Researcher: How does a helical binder grip a site made mostly of loops, where phenylalanines and prolines offer nonpolar surface but exposed backbone still needs polar partners? That is the problem facing a 75-residue minibinder against the bacterial hydrogenase maturation nickel metallochaperone HypA.

The target sequence is: MHEGCSGSFETGRQIVDKVRMMGFSSQFMPVPLQVKCGQCGKEFEMETFEASCTQCGSVHGVTPCHAFDPESVMNAGVGY

The starting binder is: PPSPAIARLMALARLLILLKIAKKYLKKIGIDMEERLDKIEEKAENMSEEEIEEAWRDVVKEVRKKIKEKEKEQN

Predicted structure:
Amino acid sequence: MHEGCSGSFETGRQIVDKVRMMGFSSQFMPVPLQVKCGQCGKEFEMETFEASCTQCGSVHGVTPCHAFDPESVMNAGVGY
Amino acid sequence: PPSPAIARLMALARLLILLKIAKKYLKKIGIDMEERLDKIEEKAENMSEEEIEEAWRDVVKEVRKKIKEKEKEQN
């Protein structure tokens, strides 16, 4: 069992907090990512380091060092 | 809001991070923009906040254009 994979000790909220603290929330990523919402499963496009699911509004974030990997995008939840 | 000097320093720090991740990614996928990104990095310390933000927007536009061109060549 590979429990030490990315994100096991950092929650989606912690990732979004980092993105906000670094000032990247509204910053465009070099390439938009096609992401599956961690809350409702809707596929949506992220253009910025923080974005919300187009269906349920759940907040998602990814840090700059992982910004090209859709699997690194983390769900922080609706209303965060 | 932060003072103009602080806002500029924050924008500069973000630009340097963004240039680093773009160089790594573009090299990985075979798109050569390293010289252009290096020139922006050299000039960045003398750029205003507005120039920094515009420079990044221009990079994003060029990256998306080059990716689209690369996809056409593979068809």
């Amino acid at each position: 069992m590979h429990e030490g994979c990315s994100g096991s000790f950092e929650t989606g909220r912690q990732i979004v907090d980092k993105v906000r603290m670094m000032g990247f929330s509204s910053q465009f990523m070099p390439v938009p990512l096609q992401v599956k919402c961690g809350q409702c499963g809707k596929e949506f496009e992220m253009e910025t380091f923080e974005a919300s699911c187009t269906q349920c509004g759940s907040v998602h974030g990814v840090t700059p060092c992982h910004a090209f990997d859709p699997e690194s995008v983390m769900n922080a939840g609706v209303g965060y | 809001p932060p003072s103009p000097a602080i806002a500029r320093l924050m924008a500069l720090a973000r630009l340097l991070i963004l240039l680093k991740i773009a160089k790594k990614y573009l090299k990985k996928i075979g798109i050569d923009m390293e010289e252009r990104l290096d020139k922006i990095e050299e000039k960045a310390e003398n750029m205003s906040e507005e120039e920094i933000e515009e420079a990044w927007r221009d990079v994003v536009k060029e990256v998306r254009k080059k990716i689209k061109e690369k996809e056409k060549e593979q068809n």

Modeller: All structures and binding effects here are inferred by computation, not measured. The binder's first helix lays Arg14, Ile17, Leu18, Ile21 and Tyr25 across a target surface that includes Phe24, Pro30, Phe49, Pro64 and Phe68. From its third helix, Trp56, Val60, Arg64 and Ile67 follow the target loop from Gln27 to Pro32, and Arg64 pairs with the target's Glu47.

Researcher: Each step edits the binder and is compared with the best design so far. What comes of Ile21 to Val, in the first helix?

Modeller: It is predicted to be neutral. Isoleucine meets the target's Pro30, Pro64 and Phe68, while valine, a carbon shorter, retains only Pro64. The extra reach appears dispensable, but removing it gains nothing, so the starting design stays.

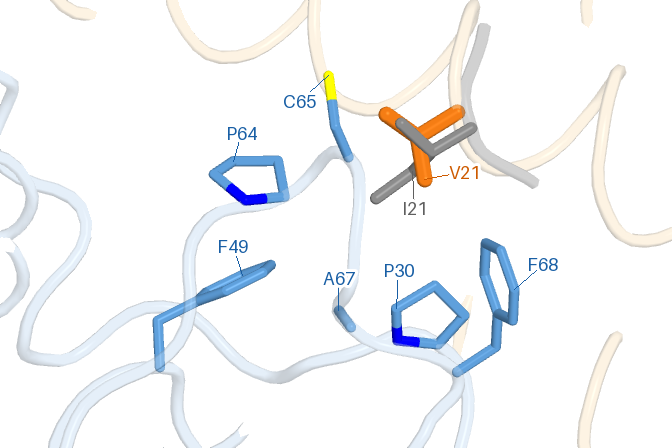
Binder Ile21 to Val, with the old side chain gray, the new one orange, and target residues including Pro30, Pro64 and Phe68 blue. These views use one predicted model apiece and draw its polar contacts as dashes; some don't hold up in repeat predictions, and the text doesn't count them.

Researcher: And Ile40 to Val, in the second helix?

Modeller: This edit is expected to enhance affinity and is carried forward. Neither residue makes lasting contact with the target, so the contacts do not explain the gain.

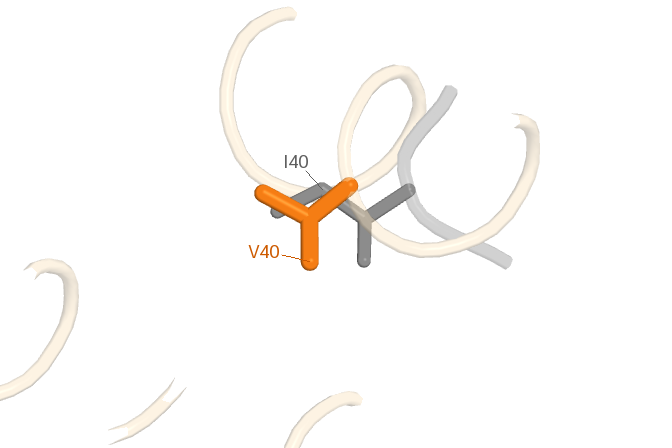
Binder Ile40 to Val, with no target residue close enough to draw.

Researcher: What about Arg57 to Leu together with Arg64 to Val, both in the third helix?

Modeller: The pair is predicted to be severely damaging and is dropped. Position 57 still rests against the target's Phe28, and position 64 against its Pro32, but valine cannot form the salt bridge to the target's Glu47. That loss is a plausible cause, although the two edits cannot be separated.

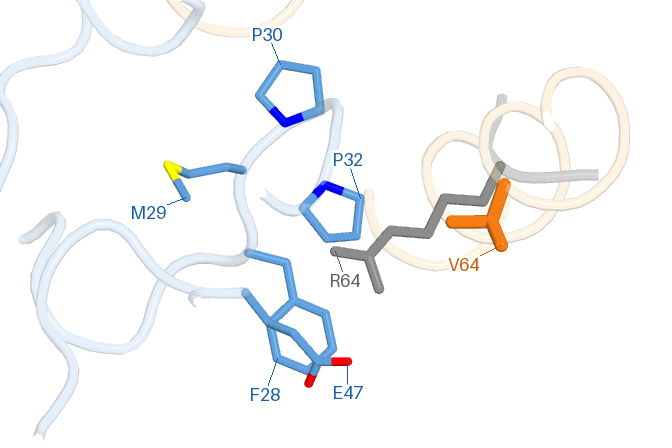
Binder Arg64 to Val, near the target's Phe28, Pro32 and Glu47.

Researcher: How does Lys20 to Leu, in the first helix, fare?

Modeller: It is predicted to be tolerated, without benefit. Lysine lies against the target's Met1, and leucine gives that up, suggesting the contact contributes little. Lys20 stays.

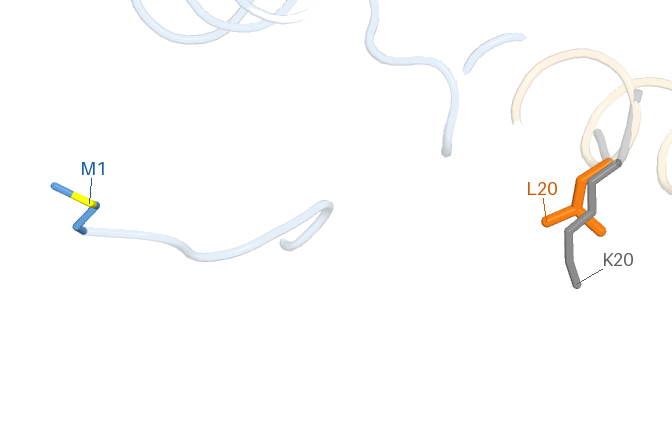
Binder Lys20 to Leu, beside the target's Met1.

Researcher: What happens with Glu35 to Pro in the second helix and Lys66 to Ala in the third?

Modeller: Together they are predicted to be advantageous, and both join Val40 in the best design so far. Neither position engages the target steadily, before or after. Proline restricts the backbone and alanine favors helices, so an effect on the binder's fold is conceivable, but neither edit can be credited alone.

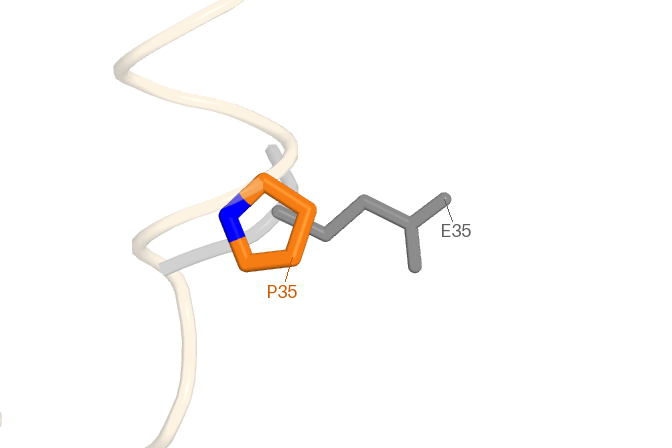
Binder Glu35 to Pro, with no target residue near enough to show.

Researcher: Back in the first helix, what of Arg14 to Lys combined with Ile21 to Val?

Modeller: This step is expected to reduce affinity sharply, and neither edit is kept. Arginine lies across the target's Gly23 and Phe24; lysine still meets Phe24 and hydrogen-bonds to the Gly23 backbone. Val21 keeps the target's Pro64 and Phe68 but misses Pro30. The binder's Ile17 also leaves Pro64, and its Arg64 loses a hydrogen bond to the target's Met29 backbone. Since valine alone is tolerated in the starting design, suspicion falls on lysine or on the combination.

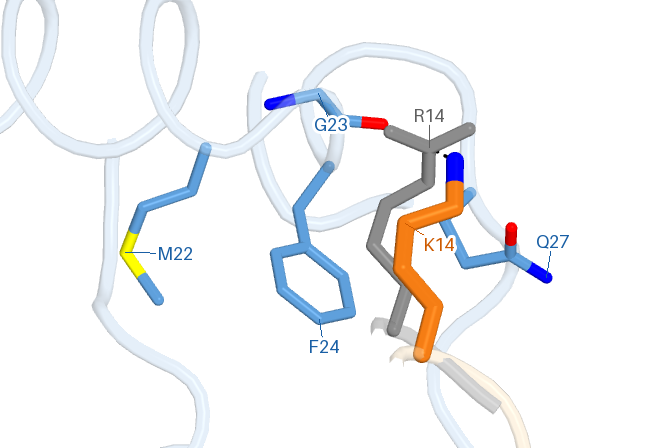
Binder Arg14 to Lys, with the target's Met22, Gly23, Phe24 and Gln27.

Researcher: And Ile17 to Glu in the first helix, with Val63 to Gly in the third?

Modeller: They are predicted to be strongly deleterious and are discarded. Isoleucine spans the target's Phe24 and Pro64, whereas glutamate keeps only Phe24. Val63 merely grazes the target's Pro30, and glycine loses even that. The bond from the binder's Arg64 to the target's Met29 backbone also disappears. Placing a charge against nonpolar rings could be costly, as could loosening a helix with glycine.

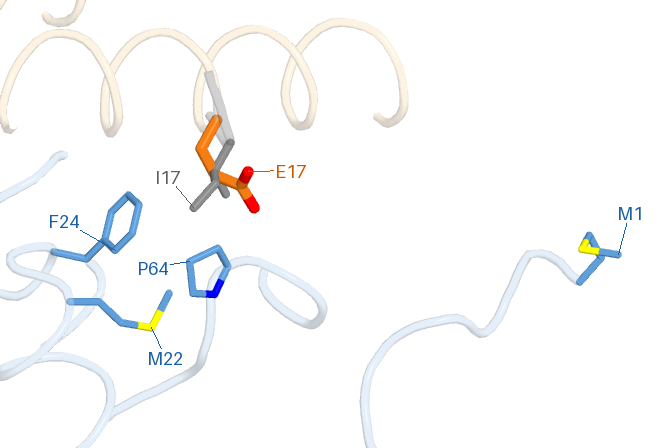
Binder Ile17 to Glu, near the target's Met22, Phe24 and Pro64.

Researcher: What does Arg14 to Phe do on its own?

Modeller: It is expected to reduce affinity greatly, so arginine stays. The new ring meets the target's Phe24 but not Gly23. The binder's Met10 gains contact with the target's Met22, yet its Ile17 leaves Phe24, and its Ile21 and Ala22 leave the target's Pro30. A rigid ring here seems to shift how the whole helix sits.

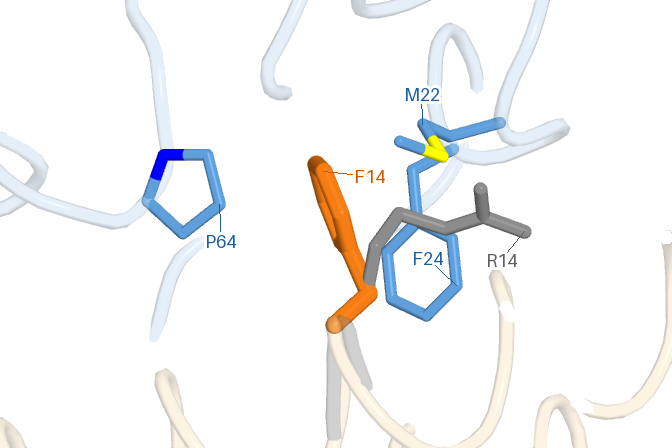
Binder Arg14 to Phe, with the old binder laid onto the new pose beside the target's Met22, Phe24 and Pro64.

Researcher: How about Met10 to Glu, a turn earlier in that helix?

Modeller: The edit is predicted to be neutral and is not adopted. Neither side chain has a stable partner on the target, which may be why the added charge matters little.

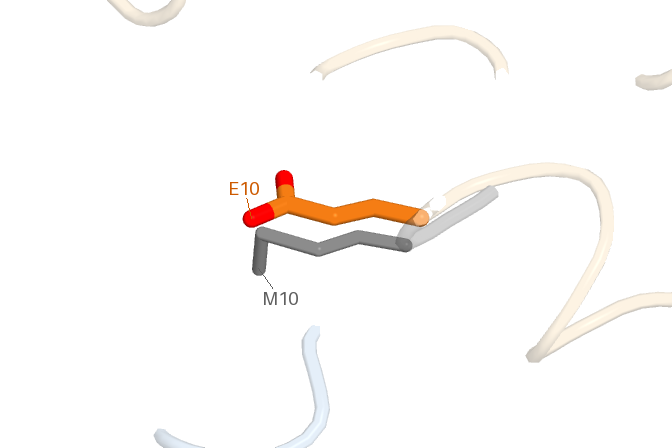
Binder Met10 to Glu, with no target residue within drawing range.

Researcher: And Arg36 to Tyr, in the second helix?

Modeller: Affinity is expected to stay about the same. Neither the charged group nor the aromatic ring settles against the target, and Arg36 remains.

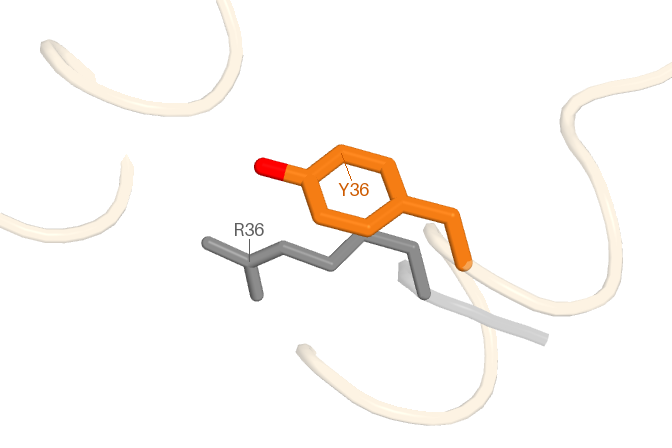
Binder Arg36 to Tyr, with no target residue close enough to appear.

Researcher: What follows from Ala22 to Thr, in the first helix?

Modeller: It is predicted to be beneficial, and Thr22 enters the best design so far. Both residues touch the target's Pro30, although the binder's Ile21 now loses its contact with that proline. The larger, branched threonine may fit the ring more closely. No new hydrogen bond to the target appears, so the reason remains uncertain.

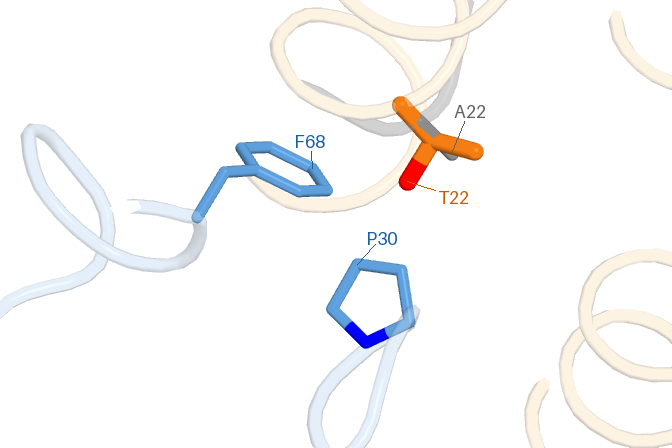
Binder Ala22 to Thr, beside the target's Pro30 and Phe68.

Researcher: On that design, what does Lys20 to Arg bring?

Modeller: It is predicted to be neutral, so lysine is retained. Here lysine has no persistent target contact, while arginine forms a salt bridge with the target's Glu3. An exposed ion pair competes with water, which may explain why this one adds so little.

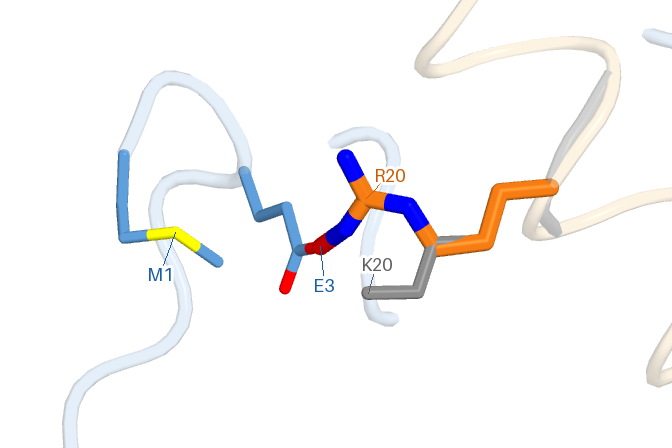
Binder Lys20 to Arg, with the target's Met1 and Glu3.

Researcher: What about Asp32 to Pro in a binder loop, with Lys39 to Arg in the second helix?

Modeller: The pair is predicted to be tolerated, with no gain, and is left behind. Neither position holds onto the target in either form. Stiffening this loop while exchanging one positive side chain for another seems to matter little.

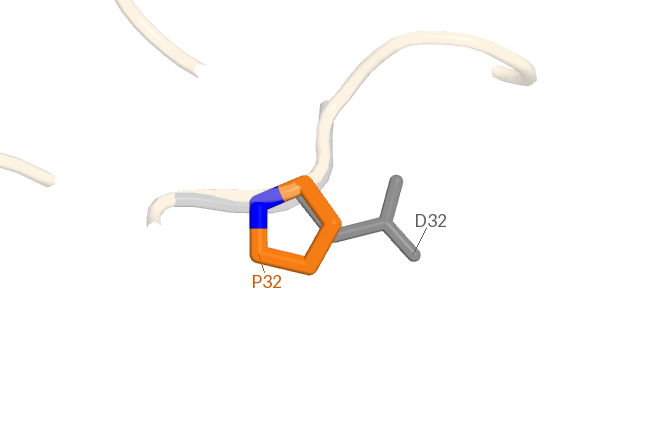
Binder Asp32 to Pro, with no target residue near enough to draw.

Researcher: And Pro1 to Gly at the binder's N-terminus, with Glu71 to Ala in the third helix?

Modeller: These edits are expected to leave affinity essentially unchanged and are not kept. Both lie toward the ends of the chain, without sustained target contact before or after.

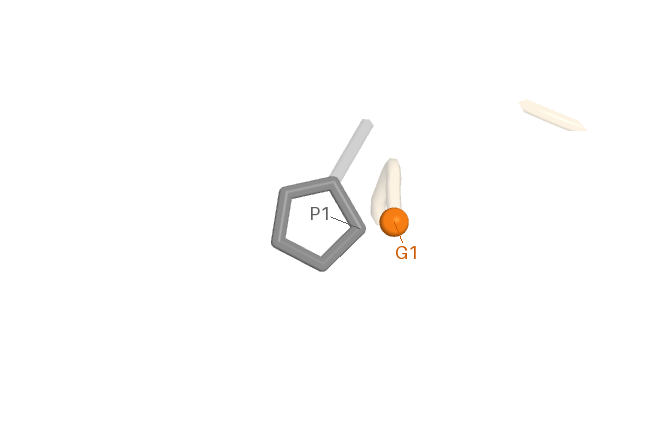
Binder Pro1 to Gly, with no target residue in range.

Researcher: How do Thr22 to Asp in the first helix and Trp56 to Leu in the third fare together?

Modeller: They are predicted to be highly damaging and are rejected. Beforehand, both residues touch the target's Pro30, and tryptophan also lies against its Gln27 and hydrogen-bonds to its Phe28 backbone. The variant cannot be placed reliably on the target, so its contacts are unknown. Leucine lacks the broad ring and NH donor of tryptophan, and aspartate would bring charge beside a proline; either or both could be responsible.

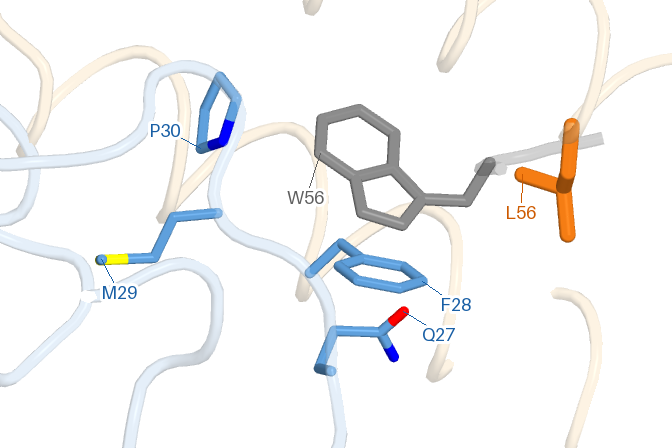
Binder Trp56 to Leu, with the variant laid onto the earlier design's pose beside the target's Gln27, Phe28, Met29 and Pro30.

Researcher: What of Met10 to Glu paired with Ala13 to Gly, both in the first helix?

Modeller: This step is predicted to be neutral, and the best design so far is unchanged. Neither position makes steady target contact, old or new. The binder's Arg14 does lose a hydrogen bond to the target's Met22 backbone, suggesting that this bond is not essential.

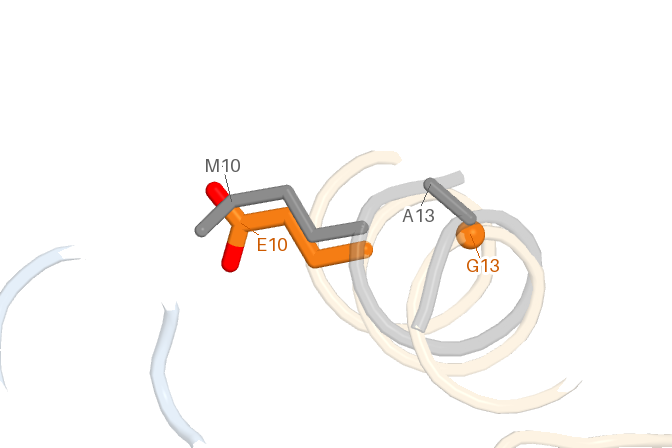
Binder Met10 to Glu and Ala13 to Gly, with no target residue close enough to show.

Researcher: And Val60 to Leu, in the third helix?

Modeller: It is expected to reduce affinity, so valine stays. Leucine keeps valine's contact with the target's Phe28 and also reaches Pro30. However, the binder's Thr22 loses that proline, and its Arg64 loses the salt bridge to the target's Glu47. The longer side chain may crowd the loop, gaining contact at its neighbors' expense.

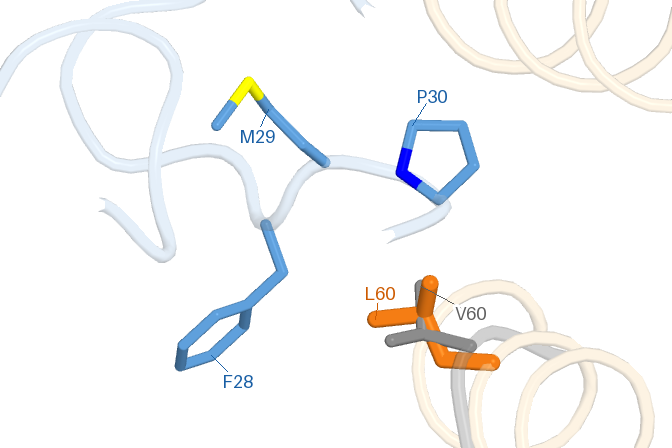
Binder Val60 to Leu, near the target's Phe28, Met29 and Pro30.

Researcher: What happens with Arg14 to Met?

Modeller: It is predicted to be severely deleterious and is dropped. Methionine preserves contact with the target's Gly23 and Phe24 and adds Gln27, to which the binder's Trp56 gains a hydrogen bond. The bond to the target's Met22 backbone goes, but an earlier step tolerates that loss, so the contacts do not fully explain the drop. Taken with phenylalanine and, less cleanly, lysine, this suggests that arginine's flat, charged guanidinium group matters.

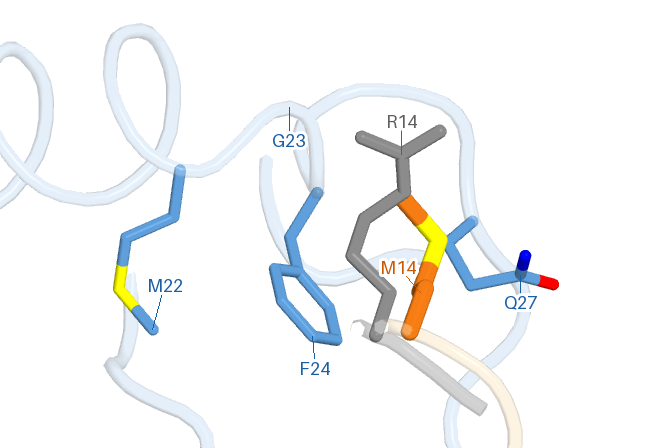
Binder Arg14 to Met, with the target's Met22, Gly23, Phe24 and Gln27.

Researcher: How does Ile21 to Val behave with Thr22 beside it?

Modeller: It is again predicted to be tolerated, without advantage, so isoleucine remains. Valine keeps the target's Pro64 and Phe68 and adds Cys65, while the binder's Thr22 loses the target's Pro30. Either branched nonpolar residue seems to suit this patch.

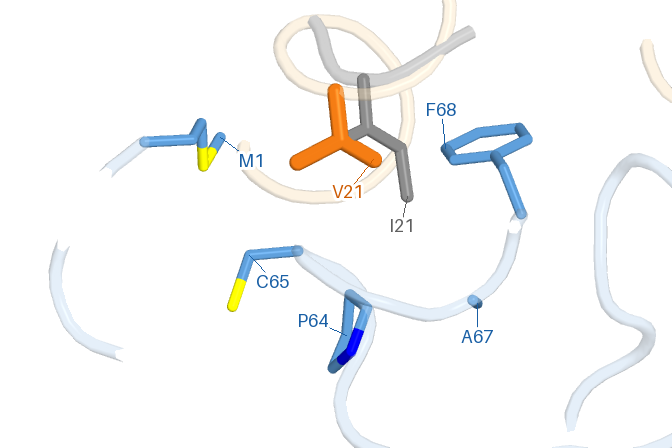
Binder Ile21 to Val, near the target's Pro64, Cys65 and Phe68.

Researcher: Which design is best overall?

Modeller: The one carrying Ala22 to Thr, Glu35 to Pro, Ile40 to Val and Lys66 to Ala. It is predicted to be far better than the start, with a confidently modelled interface. Of the edited residues, only Thr22 touches the target steadily, so direct contacts leave much of the gain unexplained.

Its sequence is: PPSPAIARLMALARLLILLKITKKYLKKIGIDMEPRLDKVEEKAENMSEEEIEEAWRDVVKEVRKAIKEKEKEQN

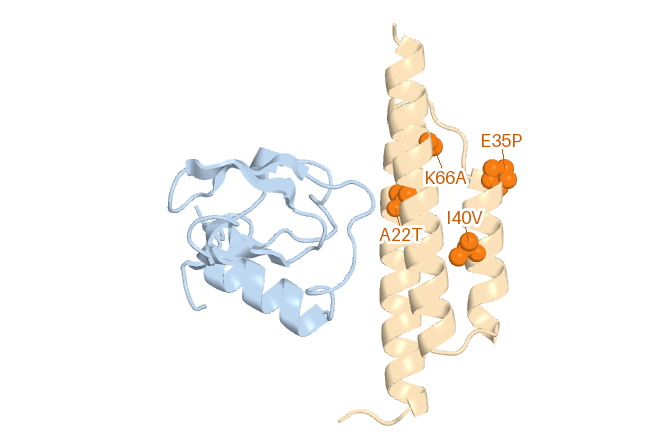
The whole final complex, with the target pale blue, the binder pale orange, and side chains that differ from the start as orange spheres.

Researcher: So what does this target want from a binder?

Modeller: The predictions favor a nonpolar face supported by polar groups that reach the target's loop backbone. On the binder's first helix, that means arginine at 14 over the target's Gly23 and Phe24, isoleucine at 17 between its Phe24 and Pro64, isoleucine or valine at 21 against its Pro64 and Phe68, and threonine at 22 on its Pro30. The binder's Leu18 and Tyr25 also meet target phenylalanines, though no edit tests them.

On the third helix, they favor Trp56 along the target's Gln27 to Pro30, a compact Val60 on its Phe28, and Arg64 bonding to its Glu47 and the backbone of its Met29 and Pro30. The binder's Glu53 hydrogen-bonds to the target's Gln27, and Arg57 rests on the target's Phe28. The evidence for positions 17, 56, 57 and 64 comes only from paired edits, and 53 is untested.

The predictions argue against replacing Arg14 or enlarging Val60 and, less certainly, against acidic residues at 17 or 22, glycine at 63, or exchanging Trp56, Arg57 and Arg64 for smaller nonpolar residues. They favor preserving the fit of both helices over simply adding contacts.